The target is a pyocin knob domain-containing protein from Phocaeicola sartorii, possibly one domain of it: MNNLKLYPFMFREVINDDTDLNSVTKNGIYQLIGASGNNTPIRWGILLVFGYGGYLFQILSNVSTDIVVVKLRTGNEIGFSDWKTVSLT

The starting design is a 93-residue minibinder: QEFEFDKEEFLKGLNEAVETGKFTAEQARQISEFLETAAKDLKRKIEEMKKELEDLDEEEKEKLKKDIKLYELFAKRIEQIAKFFEKLAEENQ

A model of the two together, with the target as the first chain:
């Protein structure tokens, strides 16, 4: 197995409340079902959290069959960057 | 032959790439590879869920089938994102 890979291996809890995504820092895959908290620009979808050594990368995407929206940001224990939106073609 | 420092330095260095939208080929490839790993792990979970269907009553079976469909959609979405970064890596080589 390639040790350079980042491994978001754990399925985590569903986020369905006012949890602030800035507080979501454990590596893993999270399902969002009507998430209502701060820093949550997509409230129905999937969040992937990747971290090592106090540095974090978050990928947030809607669940849609027609249009894929992907948002990215980086962070650490002090705070996160703004969400950057990318489009897939 | 991987060093633990490489992972921390990689993540630390992503801030500018995210802000500017300009990923190096190595950055894009690493993101693509770990998304593929995440997709494979999710697919493995889906296969486990499918095997568990046989042991459930009809009500529980139907609930699990809905979760399987959702996780399959997630796996497909993760692969689409991985492909985006693979293309970006190829463009920046």
């Amino acid at each position: 197995m390639n040790n350079l890979k980042l491994y978001p291996f754990m399925f985590r809890e569903v986020i369905n409340d006012d949890t602030d995504l800035n507080s979501v820092t454990k590596n893993g895959i999270y399902q969002l079902i009507g998430a209502s908290g701060n820093n949550t620009p997509i409230r129905w979808g999937i969040l992937l959290v990747f971290g090592y050594g106090g540095y974090l990368f978050q990928i947030l995407s809607n669940v849609s069959t027609d249009i894929v929206v992907v948002k990215l940001r980086t962070g650490n224990e002090i705070g996160f960057s703004d969400w950057k939106t990318v489009s897939l073609t | 032959q991987e060093f633990e420092f490489d992972k921390e330095e990689f993540l630390k260095g992503l801030n500018e790439a995210v802000e500017t939208g300009k990923f190096t080929a190595e950055q894009a490839r690493q993101i693509s590879e770990f998304l593929e790993t995440a997709a494979k792990d999710l697919k493995r979970k889906i296969e486990e869920m499918k095997k568990e269907l046989e042991d459930l009553d009809e009500e529980e079976k139907e609930k699990l089938k809905k979760d399987i469909k959702l996780y399959e959609l997630f796996a497909k979405r993760i692969e689409q994102i991985a492909k985006f970064f693979e293309k970006l890596a190829e463009e920046n080589q």

The site is a largely hydrophobic surface of strands and neighboring loops. Binder helix 1 lies against target Y52, Y55, F57 and T74, helix 2 against target F9, F11 and F50, and helix 3 against target I46, L48, V63 and V70. All structures here are computed, so every effect on binding is a prediction, not a measurement. Each variant changes the binder and is compared with the best design so far, initially the starting design.

How does binding shift, if at all, with E2Q and L14Y?

Result: Predicted binding shifts sharply downward. Binder E2 only grazes target N3, while binder L14 rests on target F57. The variant has no reliable bound arrangement. Tyrosine may be too bulky or polar here, but the effects of the two changes cannot be separated.

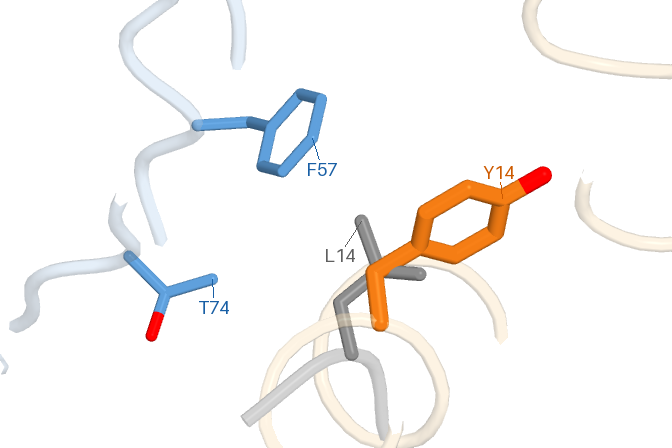
L14Y beside target F57 and T74, with the old side chain gray, the new one orange and target residues blue. Only one of the repeated predictions is pictured each time, with dashes for its possible hydrogen bonds; the text counts only contacts that most of the models share.

Does L14G improve binding, or is it a liability?

Result: It is a major predicted liability. Glycine gives up leucine's contact with target F57 and merely brushes target T74. The binder moves, and its E8 and L11 lose contacts too. The leucine side chain probably helps seat helix 1.

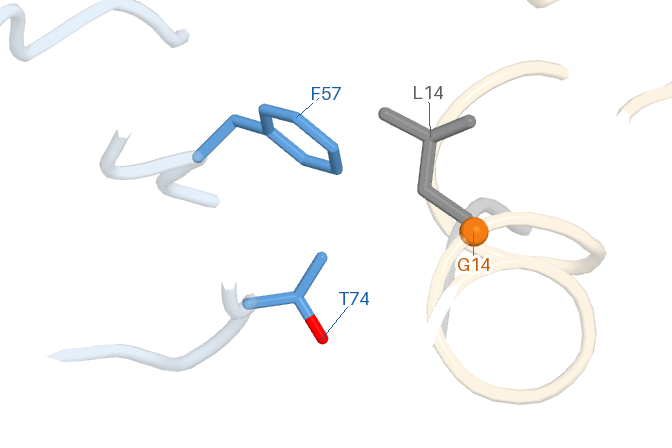
L14G beside target F57 and T74.

What happens to affinity when G21Y is introduced?

Result: Predicted affinity falls steeply. Binder G21 sits in a loop, just reaching target K84, and with tyrosine the binder cannot be placed reliably. The loop may need glycine's small size or backbone freedom.

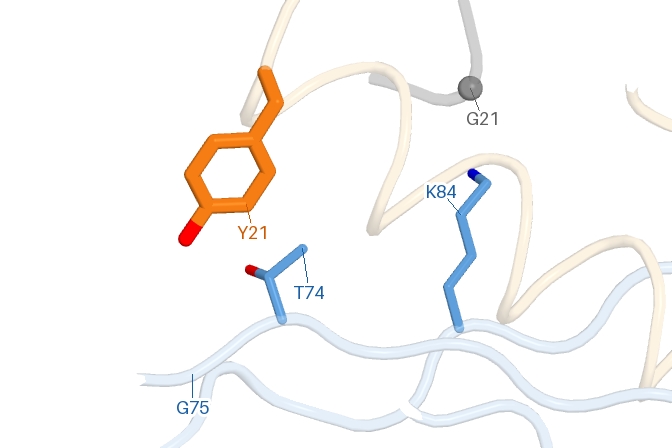
G21Y, laid onto the earlier design's pose, near target T74, G75 and K84.

Claim: the K7N variant binds better than the best design so far. Agree or disagree?

Result: Disagree; it is predicted to bind worse. Binder K7, in helix 1, lies against target L6 and Y52. Asparagine holds neither, and the binder shifts. A short polar side chain seems a poor substitute for lysine's hydrocarbon stem.

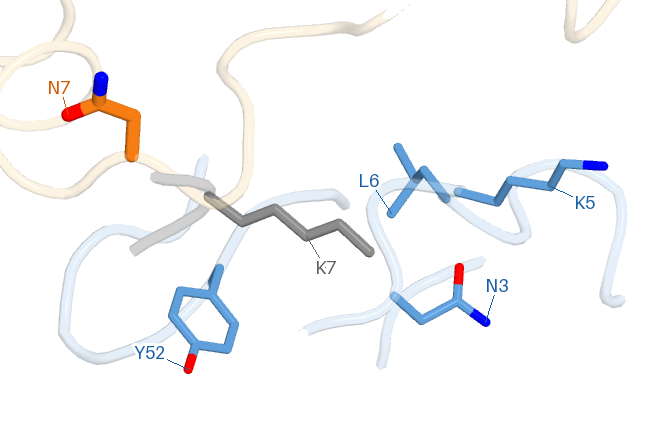
K7N near target N3, K5, L6 and Y52.

Would you estimate that Q80F with F85L strengthens, weakens or preserves binding?

Result: The pair greatly weakens it, by this prediction. In helix 3, binder Q80 skims target V68 and L88, and binder F85 meets target L72. The variant yields no dependable complex, so contacts cannot show which change is responsible.

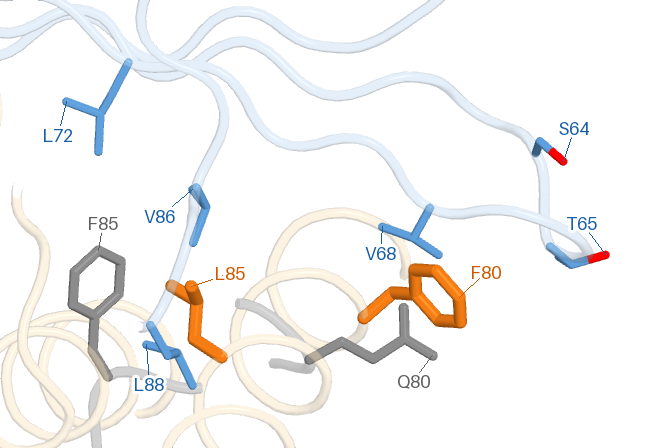
Q80F and F85L near target V68, L72, V86 and L88.

Which way, if any, does binding shift with Y71R and R77T?

Result: Modelled binding shifts far downward. Binder R77, in helix 3, hydrogen-bonds to the backbone of target N62 and lies along target V68, whereas threonine makes only glancing contacts. Binder position 71 touches lightly with either side chain. Losing arginine's reach at 77 is a plausible cause, though this variant does not isolate it.

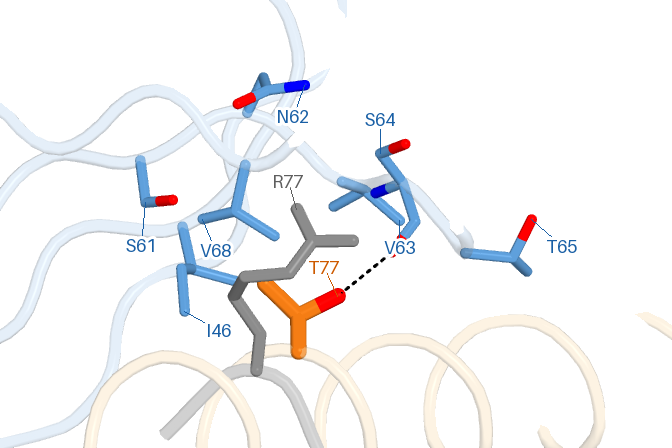
R77T near target I46, N62, V63 and V68.

Do L14M and L35A together improve binding, or are they a liability?

Result: Neither; the pair is about neutral in the prediction and is not kept. Binder M14 retains leucine's contact with target F57 and adds target T74. In helix 2, alanine loses the hold of binder L35 on target F50 and I59. Flexible, nonpolar methionine may stand in for leucine, although the two changes could also offset each other.

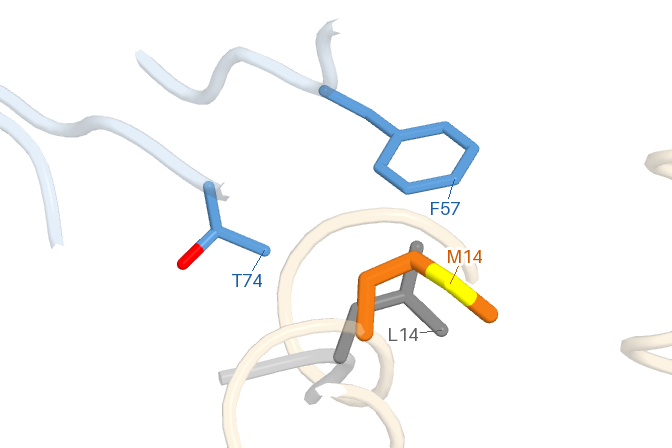
L14M beside target F57 and T74.

What does D6Q do to affinity?

Result: Computed affinity falls. Neither aspartate nor glutamine at this binder loop position makes lasting contact with the target, yet the binder moves. The contacts do not explain the loss.

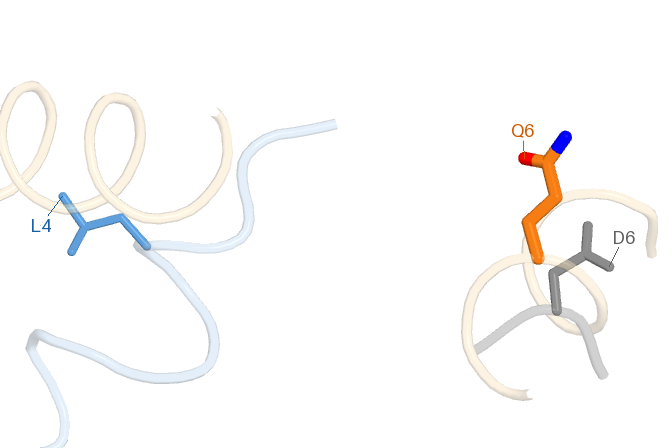
D6Q with target L4.

Claim: the L11R variant binds better than the best design so far. Agree or disagree?

Result: Disagree; it is expected to bind far worse. Binder L11, in helix 1, nestles against target G51, Y52 and Y55. Arginine keeps only the last of these, and binder E8 and K12 lose their tyrosine contacts as the pose changes. This aromatic patch appears to prefer a compact nonpolar side chain to a long charged one.

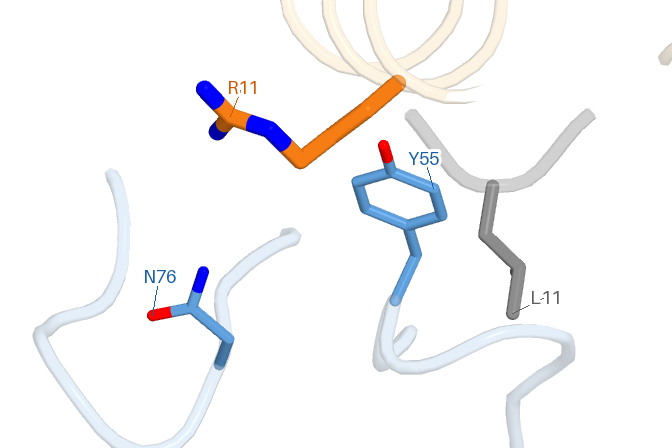
L11R near target Y55 and N76, with the old binder laid onto the new pose.

By your estimate, does R77H strengthen, weaken or preserve binding?

Result: It weakens predicted binding severely. Histidine settles against target I46 and V63, without arginine's hydrogen bond to the target N62 backbone, and the binder repositions. As with threonine, the likely problem is a side chain too short to make that bond.

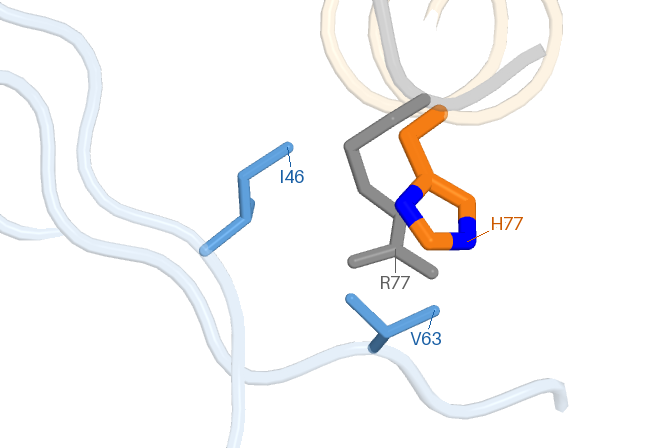
R77H near target I46 and V63, with the old binder laid onto the new pose.

How does binding shift, if at all, with K7P?

Result: Predicted binding shifts upward, and K7P is carried forward. Proline loses lysine's contact with target L6 but, unlike asparagine, stays against target Y52. Its nonpolar ring may suit the tyrosine face, and its rigidity may steady the start of helix 1.

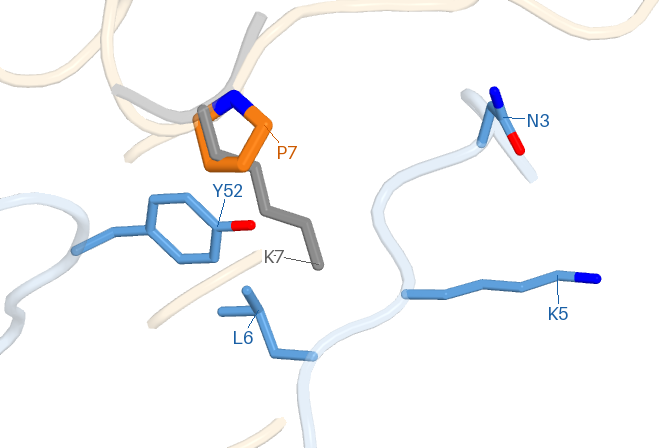
K7P near target N3, K5, L6 and Y52.

Is I81Q an improvement or a liability?

Result: It is a large liability for modelled binding. Binder I81, in helix 3, sits on target V70. Glutamine instead meets target I46 and hydrogen-bonds to target S61. The binder shifts, losing the salt bridge from its E19 to target K84. A new hydrogen bond apparently cannot repay the disturbance of a hydrophobic seat.

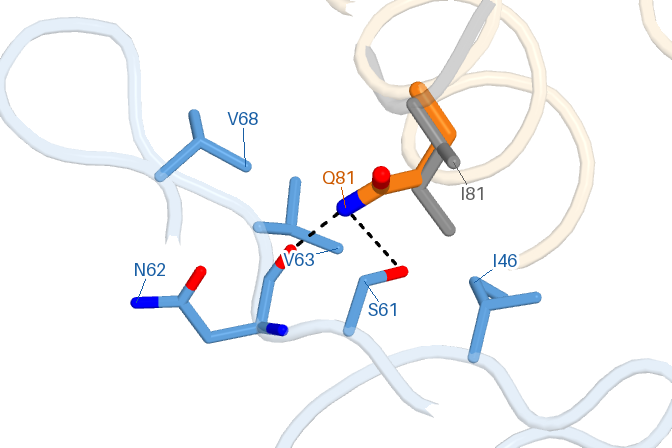
I81Q near target I46 and S61, with the old binder laid onto the new pose.

What happens to affinity with L14I?

Result: Predicted affinity drops sharply. Isoleucine keeps leucine's contact with target F57 and adds target L72 and T74, but the pose changes. Binder I31 leaves target F57, and binder I78 leaves target I46. Branching next to the backbone may fit poorly, which suggests that shape matters here as well as hydrophobicity.

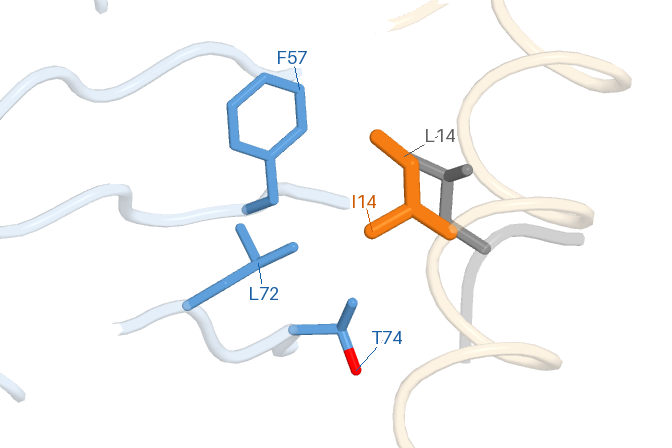
L14I beside target F57, L72 and T74.

Claim: the variant with D41S and I78F binds better than the best design so far. Agree or disagree?

Result: Agree; it is predicted to bind better, and both changes join K7P. In helix 2, binder D41 touches target P8 and hydrogen-bonds to the target F9 backbone, while serine only skims that region. In helix 3, binder F78 covers target I46 and L48 as isoleucine does, perhaps more fully. Binder R77 also gains contact with target S61. Neither change can be credited alone.

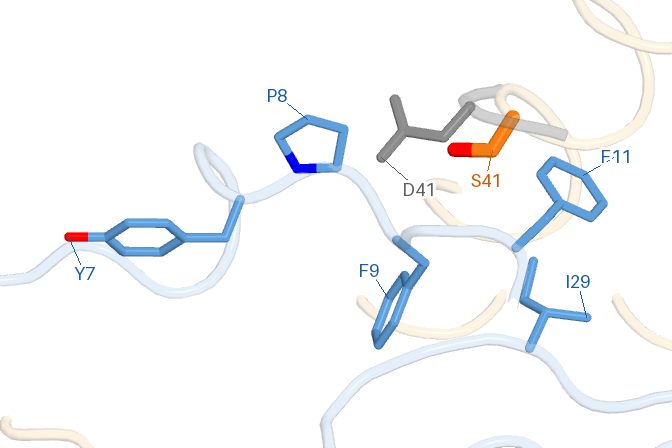
D41S near target P8, F9, F11 and I29.

Would you expect F78L to strengthen, weaken or preserve binding?

Result: It weakens it greatly, by this prediction. Where phenylalanine presses on target I46 and L48, leucine scarcely reaches the latter, and binder R77 loses its packing against target S61. The ring's size and shape seem important in this design.

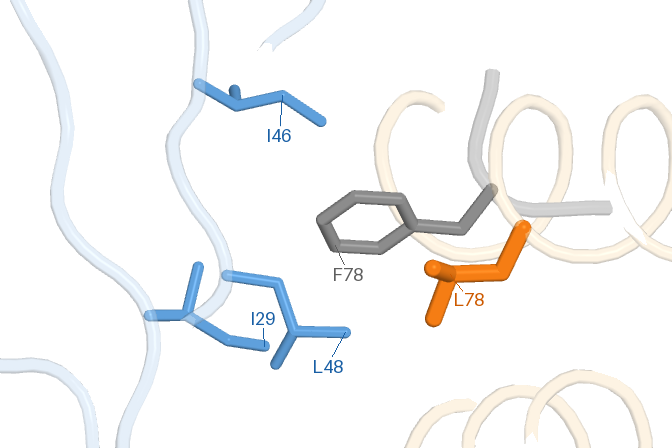
F78L near target I29, I46 and L48.

Does binding shift with K87R, and if so, which way?

Result: Predicted binding hardly shifts, and the change is not kept. Binder K87, in helix 3, has no lasting target contact, and arginine only brushes target L88. Keeping the same charge at the rim probably alters little.

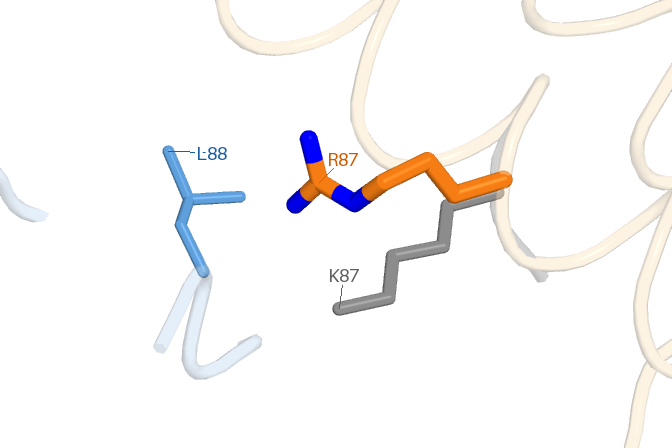
K87R with target L88.

Do Y71R and K83E improve binding, or are they a liability?

Result: They are a predicted liability. Binder Y71 grazes target F11 and Q31. Arginine leans more firmly on target F11, while binder K45 loses that contact. Binder position 83 has no steady partner before or after. Competition for the target's ring is possible, but so is an effect of the charge reversal.

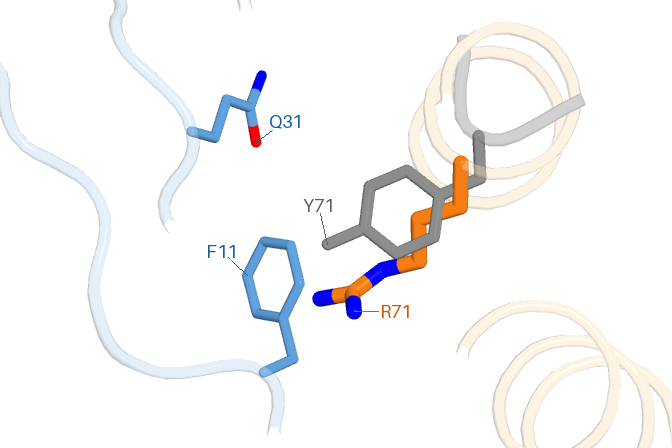
Y71R near target F11 and Q31.

What happens to affinity when A38G and R44E are introduced?

Result: Computed affinity falls. Binder A38 tucks against target F9 and L48, whereas glycine just grazes the former. Neither side chain at binder position 44 engages the target steadily. Glycine may leave a gap or loosen helix 2, though R44E could contribute too.

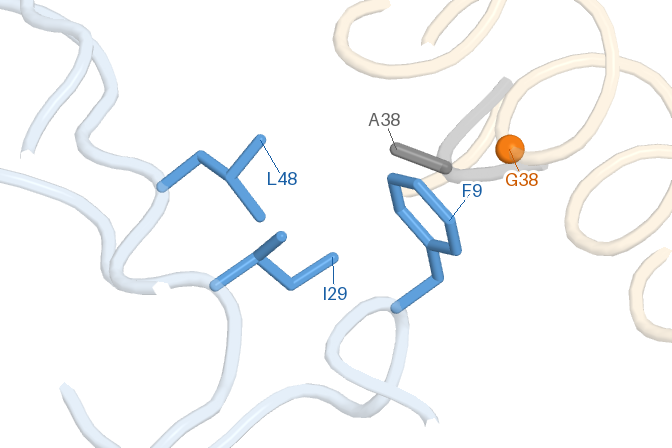
A38G near target F9, I29 and L48.

Claim: the K45Q variant binds better than the best design so far. Agree or disagree?

Result: Disagree; it is predicted to bind far worse. Binder K45, in helix 2, lies across target F11. Glutamine instead hydrogen-bonds to the target F9 backbone, and binder L42 also leaves target F11. Covering that ring seems worth more than the new polar contact.

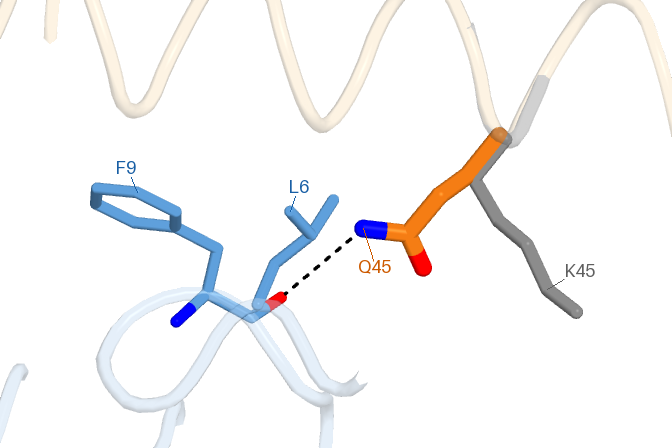
K45Q near target L6 and F9, with the old binder laid onto the new pose.

The best design overall carries K7P, D41S and I78F, has a well-defined modelled interface, and is predicted to bind far better than the start: QEFEFDPEEFLKGLNEAVETGKFTAEQARQISEFLETAAKSLKRKIEEMKKELEDLDEEEKEKLKKDIKLYELFAKRFEQIAKFFEKLAEENQ

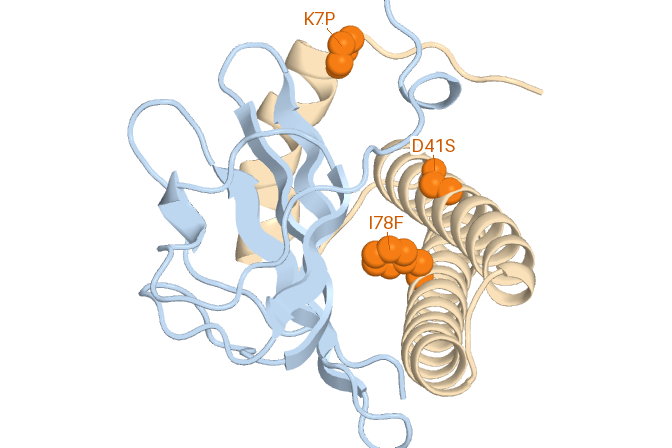
The final complex, with the target pale blue, the binder pale orange and side chains that differ from the start as orange spheres.

The predictions favor closely fitted nonpolar contacts from all three binder helices. On helix 1, they favor proline at 7 against target Y52, leucine at 11 against target Y52 and Y55, and leucine at 14 on target F57, with methionine a possible alternative there. On helix 2, they favor lysine at 45 over target F11. Alanine at 38 and serine at 41 have support only from paired changes. On helix 3, they favor phenylalanine at 78 over target I46 and L48, isoleucine at 81 on target V70, and arginine at 77, which in the final design hydrogen-bonds to target S61, N62 and S64.

The predictions argue against putting a charge at binder position 11, placing glycine or isoleucine at 14, adding bulk at loop position 21, and shortening the side chains at 77 or 78. They also disfavor trading nonpolar packing for a new hydrogen bond, as glutamine does at binder positions 45 and 81.